Mutations in a minibinder designed against an anti-sigma factor antagonist

The target was an anti-sigma factor antagonist from a Streptomyces species.

Target sequence: MGCIEDLERGEQGVTDDVQRRVVHVGGEMDVDRAPMLRHALHTAITEPGGPAEIVVDLSDLSFCDSSGLSVLVNARPTAAEHGRRISLRNPQPQFRRLLEMSGADALFPITDS

Starting binder sequence: PSAAEIDAGVDRIVEEARKRVERVVASLRRRGTPAARAAEFKIEIQFGDLIAWGAFYKRTKTEETKGDFEENLRRLRKTLRKNA

Predicted starting complex, target first:
């Protein structure tokens, strides 16, 4: 197991989808931080030669307000224009309730891993 | 608490917050600086969220959604204090 930088972790890394770009979001997402998330998503969506799937990893996101949610929702048309799609991974309970409260849960594929 | 007590409690809290928001926003508008406008926008978002989470807590009546409402109230109150 070791790794060539963990090529045998690679047991997961080999199964990692090279067709996915992961955008990590941690801490608390509010009005002050929402612009940085918007920029990160725009960069990932518009990357020349980038993969078709953009995965937003929410595992470290402990709080999100409606400004953060709006960034995710509003990125969808831009992603579609570039032939890409946004999915969410590992949302914490507060974010799950935000999706339910807002009705946005149907807009994104969600995975837990 | 009963369903009616939850509903009335949320409504009372939101109305109290509305009055304070109106006072702080009026003061920010008199200042008119870019920082004051940014604070107005933040307060607008946070008050809208308070209303939305209040409505959701009234519908669901769970400890979890009560906590979400209270967290959003705390965040709004902090912003209001900072800009009073």
């Amino acid at each position: 197991m070791g790794c060539i930088e963990d090529l045998e972790r690679g047991e997961q890394g080999v199964t990692d989808d090279v067709q996915r770009r992961v955008v990590h979001v941690g801490g608390e997402m509010d009005v002050d931080r929402a612009p940085m998330l918007r920029h990160a998503l725009h960069t990932a969506i518009t990357e020349p030669g980038g993969p078709a799937e953009i995965v937003v990893d929410l595992s470290d996101l402990s709080f999100c307000d409606s400004s953060g949610l709006s960034v995710l929702v509003n990125a969808r048309p831009t992603a579609a224009e570039h032939g890409r799609r946004i999915s969410l991974r590992n949302p914490q309970p507060q974010f799950r309730r935000l999706l339910e409260m807002s009705g946005a849960d149907a807009l994104f594929p969600i995975t837990d891993s | 608490p009963s369903a009616a007590e939850i509903d009335a409690g949320v409504d009372r809290i939101v109305e109290e917050a509305r009055k304070r928001v109106e006072r702080v926003v009026a003061s920010l508008r008199r200042r008119g600086t870019p920082a004051a406008r940014a604070a107005e926008f933040k307060i607008e978002i946070q008050f809208g969220d308070l209303i939305a989470w209040g409505a959701f807590y009234k519908r669901t009546k769970t400890e979890e959604t009560k906590g979400d409402f209270e967290e959003n109230l705390r965040r709004l109150r902090k912003t209001l204090r900072k800009n009073a």

All structures and binding outcomes described here were predicted by computation, and none was measured.

The first variant carried Glu63Pro, in the binder's third helix, where the glutamate had no consistent contact with the target. The modelled interface improved, and this variant became the current lead. Proline made no consistent contact either, so the contacts did not explain the gain. Its rigid ring may have steadied the local backbone.

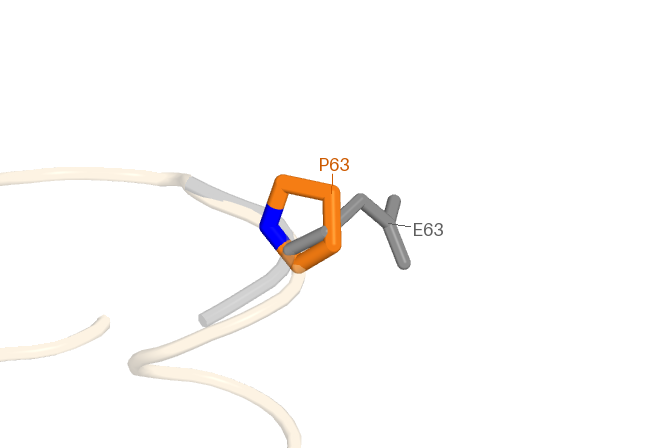
Glu63Pro is shown with no target residue near enough to draw, in a scheme that makes old side chains gray, new ones orange and target residues blue. In every panel, a dashed line is a polar contact in that particular model; only those that persist from model to model count as bonds in the text.

Trp53Phe and Phe56Asp were made together in the second helix. The tryptophan had rested against the target's Arg97, Leu98 and Met101, and the phenylalanine against its Glu100 and Met101. Predicted binding was sharply reduced, and no reliable complex emerged. A smaller ring would cover less of this largely nonpolar patch, and aspartate would bring negative charge near the target's Glu100. Either could have been responsible.

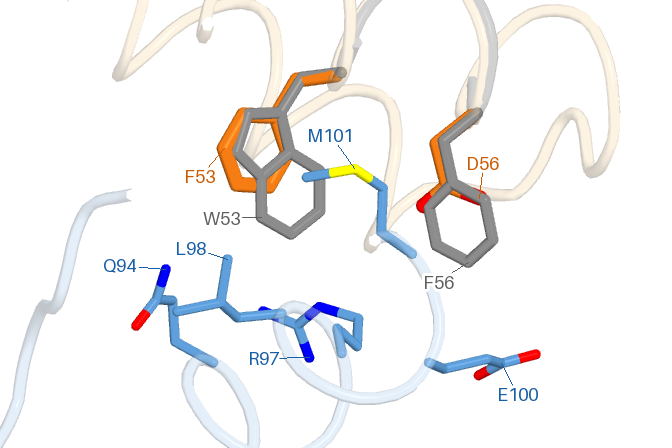
Trp53Phe and Phe56Asp are overlaid on the earlier design's pose, beside target Arg97, Leu98, Glu100 and Met101.

Another variant combined Ile45Met with Asn72Trp. In the current lead, Ile45 of the second helix lay against the target's Val31, while Asn72 of the third only grazed its Phe63. Predicted binding was essentially unchanged, and neither mutation was kept. The tryptophan spread across target Phe63, Cys64 and Asp65, but the methionine left Val31 and merely brushed Ser66 and Ser67. The binder's Asp49 also lost its packing against target Ser66. Gains and losses may have cancelled.

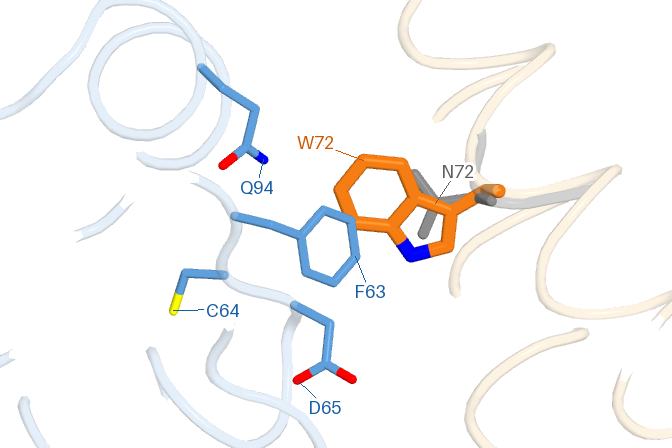
Asn72Trp is shown with target Phe63, Cys64, Asp65 and Gln94.

Glu64Lys and Glu71Leu replaced two acidic residues of the third helix, which had leaned on the target's Arg97 and Phe63, respectively. The modelled interface deteriorated severely, leaving no dependable binding arrangement. Lysine would put positive charge beside the target's arginine, a plausible source of repulsion, although the effect of the leucine could not be separated from it.

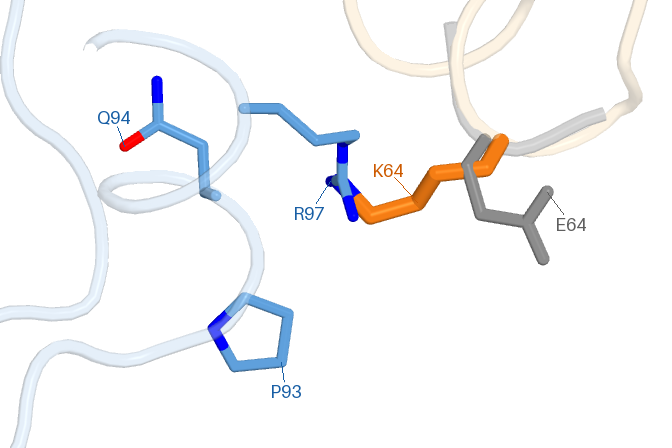
Glu64Lys is superimposed on the earlier design's pose, near target Pro93, Gln94 and Arg97.

Asp49Leu was tested alone. This aspartate in the second helix had sat against the target's Ser66, hydrogen bonding to both its backbone and its side chain, close to the like-charged target Asp65. The mutation was predicted to impair binding greatly, and the binder could not be placed with confidence. Leucine is similar in size but its side chain cannot form hydrogen bonds. Those bonds were probably worth much more than any relief of charge repulsion.

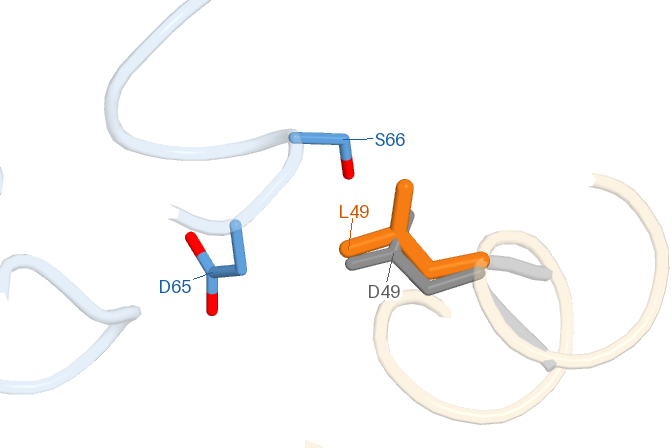
Asp49Leu is laid over the earlier design's pose, next to target Asp65 and Ser66.

Asp68Thr was paired with Glu71Ile in the third helix. The aspartate had formed a salt bridge with the target's Arg97, and the glutamate had touched its Phe63. The modelled interaction became much weaker. Threonine made a hydrogen bond to Arg97, isoleucine maintained the contact with Phe63, and the binder's Arg75 gained a salt bridge to target Asp30. A neutral hydrogen bond may have been a poor substitute for the charged pair, though the isoleucine could also have contributed.

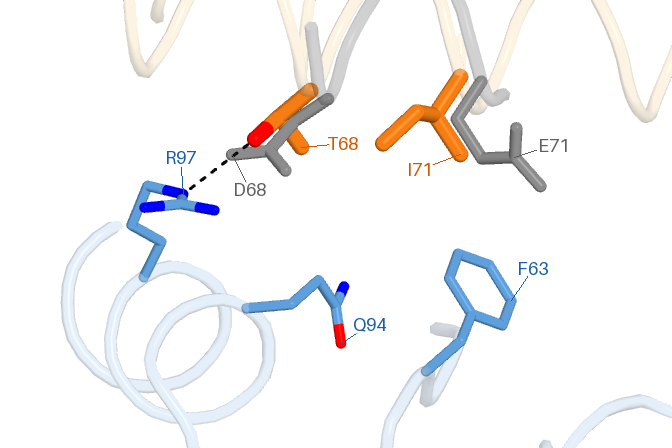
Asp68Thr and Glu71Ile are shown with target Phe63, Gln94 and Arg97.

Ala52Ile and Asp68Trp enlarged a second-helix residue touching the target's Met101 and the salt-bridge partner of its Arg97. Together they were expected to reduce affinity. Isoleucine still met Met101, and tryptophan lay along target Pro93, Gln94 and Arg97 without a salt bridge. Other binder contacts shifted: Trp53 reached target Gln94, Phe56 traded Glu100 for Arg97, Glu64 left Arg97, and Glu71 approached the like-charged Glu28. The added surface apparently did not repay the lost charge pair and the rearrangement.

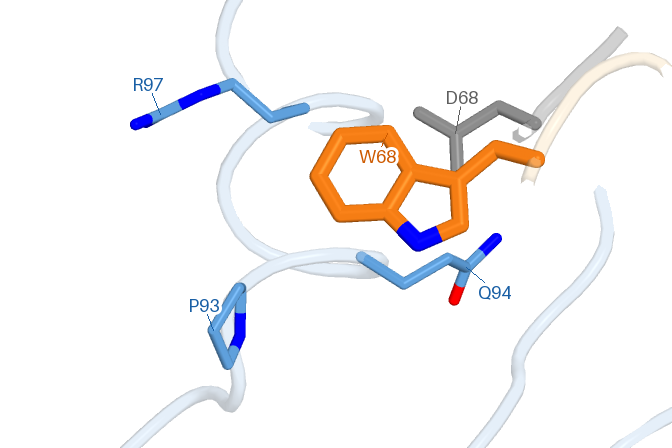
Asp68Trp is shown against target Pro93, Gln94 and Arg97.

Arg75Glu reversed a charge in the third helix, where the arginine had made a salt bridge with the target's Glu28 and rested on its Phe63. Predicted binding fell steeply. The glutamate found no lasting contact with the target. It had given up both of the arginine's interactions and was probably also unwelcome near the acidic target residues Glu28 and Asp30.

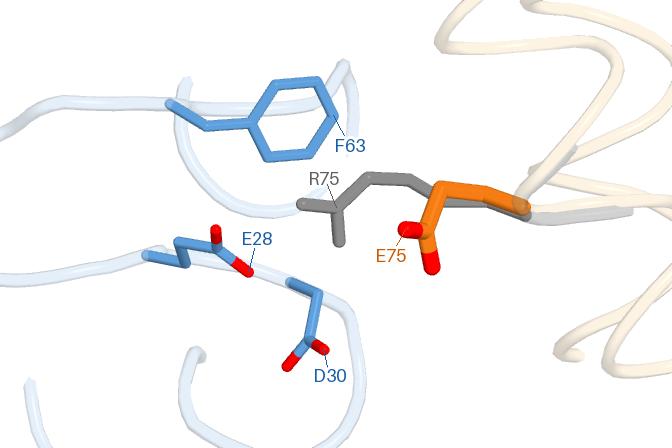
Arg75Glu is shown with target Glu28, Asp30 and Phe63.

Asp68Tyr, made on its own, put an aromatic ring in place of the carboxylate paired with the target's Arg97. It was predicted to impair binding severely, and no trustworthy complex was obtained. Loss of the salt bridge was a likely cause. Bulk alone was a less convincing explanation, since the variant with the larger tryptophan here had suffered less, albeit alongside another mutation.

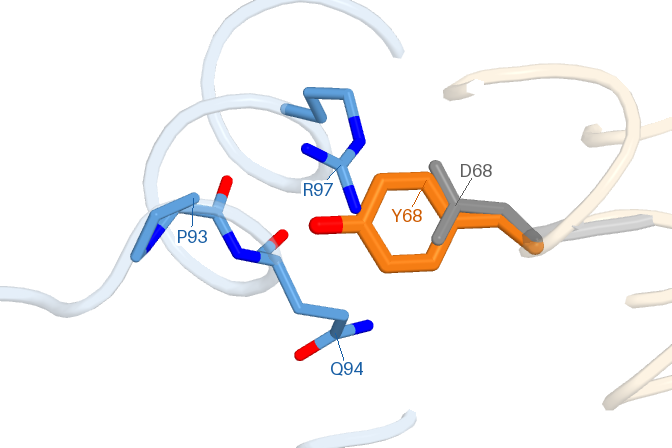
Asp68Tyr is overlaid on the earlier design's pose, with target Pro93, Gln94 and Arg97.

Ala52Gln and Asn72Met were introduced together. The alanine had contacted the target's Met101, and the asparagine had only skimmed its Phe63. The modelled interaction got stronger, and this variant became the current lead, carrying both mutations along with Glu63Pro. Glutamine preserved the contact with Met101, while methionine settled against Phe63. A flexible nonpolar chain suits an aromatic surface, and both new residues form helices readily, but neither mutation was tested alone, so the gain belonged to the pair.

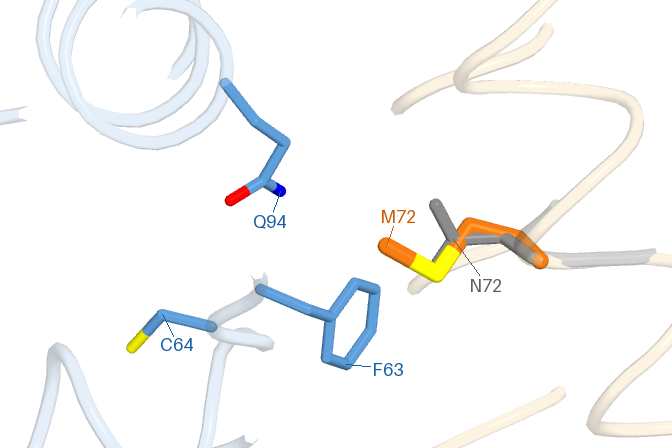
Asn72Met is shown beside target Phe63, Cys64 and Gln94.

Lys42Asn was combined with Asp68Glu. The lysine, in the second helix, had lain against the target's Val31 and formed a salt bridge with its Asp32, while the aspartate had paired with its Arg97. Predicted binding was greatly reduced. Asparagine lost the bridge and scarcely reached Val31, whereas glutamate kept the bridge to Arg97 and pressed against that residue and target Gln94. This suggested that losing the lysine was costly, although the longer acid at position 68 may also have fitted less well.

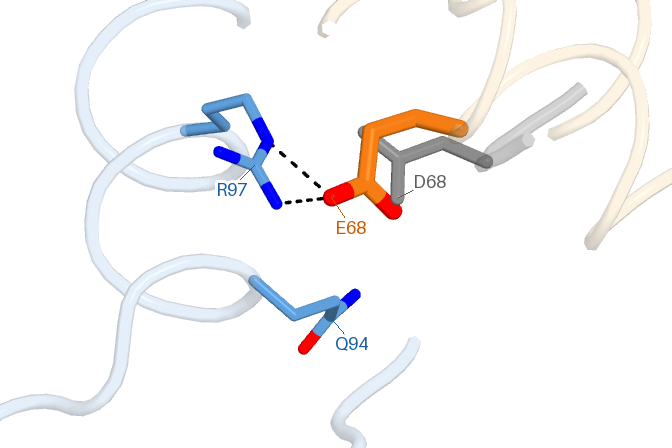
Asp68Glu is shown with target Gln94 and Arg97.

Phe56Leu and Arg75Ile placed aliphatic side chains at two separate parts of the interface. The phenylalanine had covered the target's Glu100 and Met101, and the arginine had engaged its Glu28 and Phe63. The modelled interface deteriorated markedly, and the binder's position became uncertain. Isoleucine could not replace the salt bridge, which may have been enough to explain the result. The cost of the smaller residue at position 56 remained unknown.

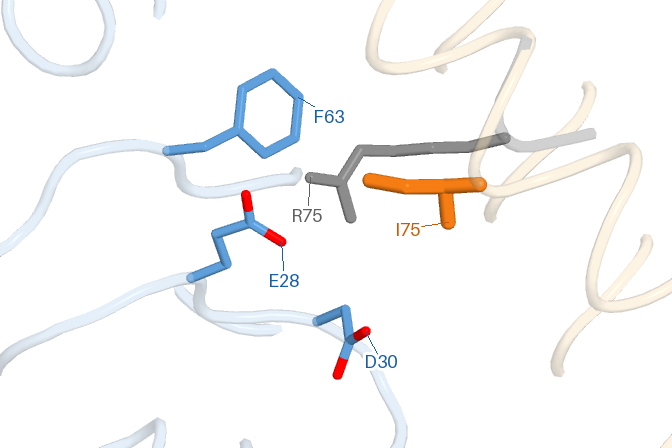
Arg75Ile is shown near target Glu28, Asp30 and Phe63.

Glu64Gln and Arg75Val neutralized the glutamate lying against the target's Arg97 and the arginine spanning its Glu28 and Phe63. The pair was expected to reduce affinity substantially. Glutamine still touched Arg97, but valine made no persistent contact. The binder's Glu71 now sat near the like-charged target Glu28, and its Phe41 lost contact with target Val31. The missing arginine seemed the likelier cause, though the two mutations were not separated.

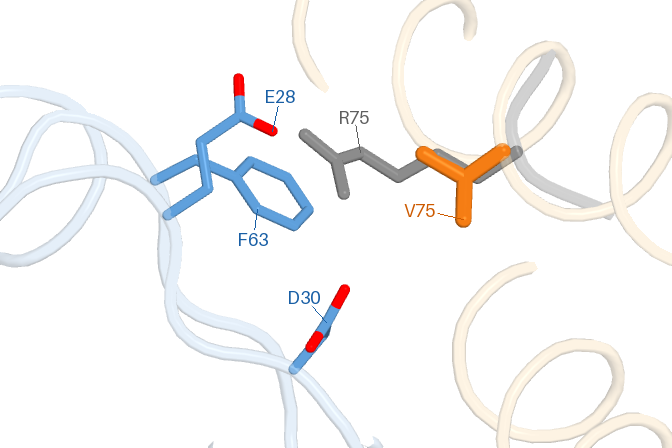
Arg75Val is shown with target Glu28, Asp30 and Phe63.

Arg75Ser, with no accompanying mutation, exchanged the partner of the target's Glu28 and Phe63 for a small polar residue. The modelled interaction again became far weaker. Serine did not engage the target consistently, and the binder's Glu71 once more lay close to target Glu28. Removing the arginine was therefore sufficient, even without reversing its charge. It had probably supplied reach and attraction while also buffering the two neighbouring acids.

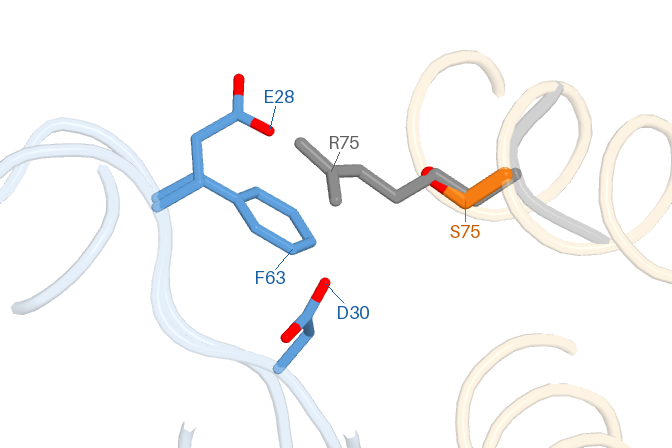
Arg75Ser is shown in the vicinity of target Glu28, Asp30 and Phe63.

Phe56Tyr added a hydroxyl group to the ring that contacted the target's Glu100 and Met101. Predicted binding stayed about the same, and the current lead was retained. Tyrosine remained against Met101 but no longer against Glu100. Keeping an aromatic ring on the methionine appeared to be sufficient, with no evident benefit from the hydroxyl.

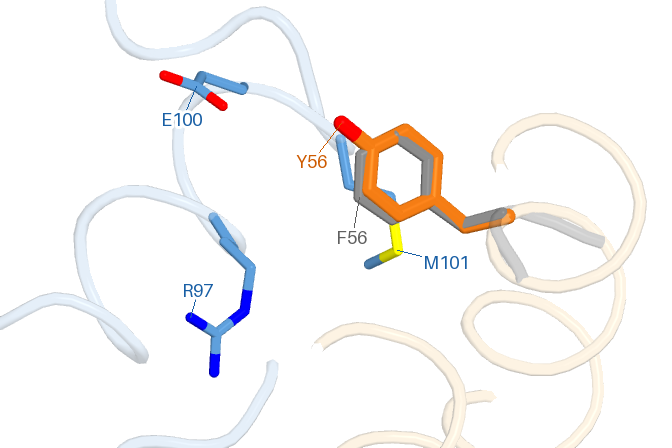
Phe56Tyr is shown with target Arg97, Glu100 and Met101.

Asp68Ala trimmed the side chain paired with the target's Arg97 to a methyl group. Predicted binding dropped sharply, and no credible complex was found. Alanine is small and favors helices, so crowding or a disrupted helix was unlikely. The result pointed to the carboxylate itself, consistent with the predicted losses in every other variant that had removed it.

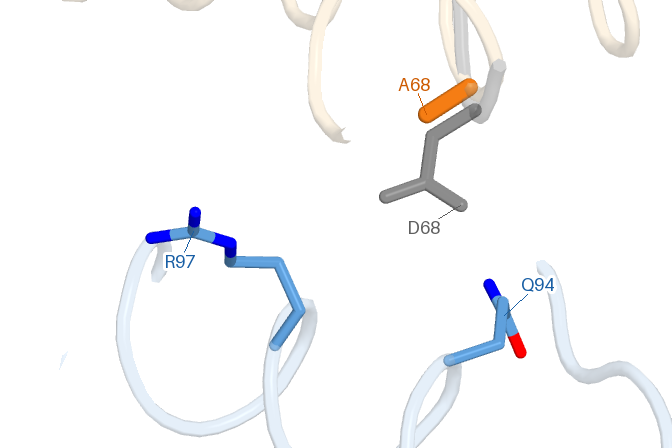
Asp68Ala is superimposed on the earlier design's pose, beside target Gln94 and Arg97.

The best design overall carried Ala52Gln, Glu63Pro and Asn72Met. Its predicted binding was much improved over the starting binder, and its interface was modelled with confidence.

Final binder sequence: PSAAEIDAGVDRIVEEARKRVERVVASLRRRGTPAARAAEFKIEIQFGDLIQWGAFYKRTKTPETKGDFEEMLRRLRKTLRKNA

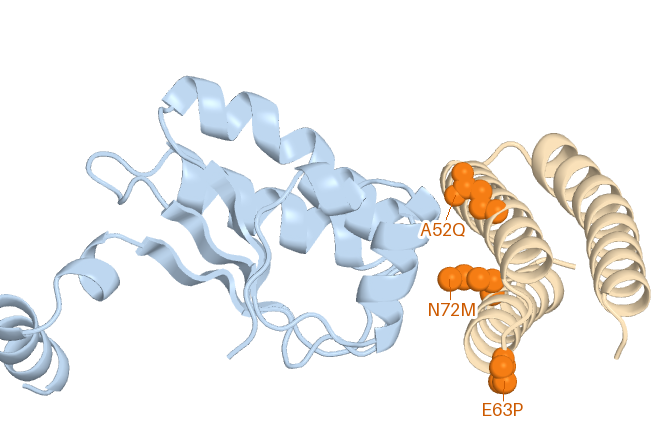
The whole final complex is shown with the target in pale blue, the binder in pale orange and the side chains that differ from the start as orange spheres.

For this target, the predictions favored well-placed polar anchors. Single mutations supported binder Asp49 for hydrogen bonds to target Ser66, Asp68 for a salt bridge to target Arg97, and Arg75 for reaching target Glu28 and Phe63. Evidence for binder Lys42 at target Asp32, and for Glu64 and Glu71 at target Arg97 and Phe63, came only from paired mutations and was less certain.

Around these anchors, the favored design covered nonpolar surfaces: binder Phe41 and Ile45 at target Val31, Trp53 across target Arg97, Leu98 and Met101, and phenylalanine at position 56, where tyrosine did about as well. Binder Gln52 and Met72 helped as a pair at target Met101 and Phe63, and Pro63 helped without steady contact. The predictions argued against trading an anchor for hydrophobic bulk or a short neutral side chain, and against replacing a complementary charge with a like one.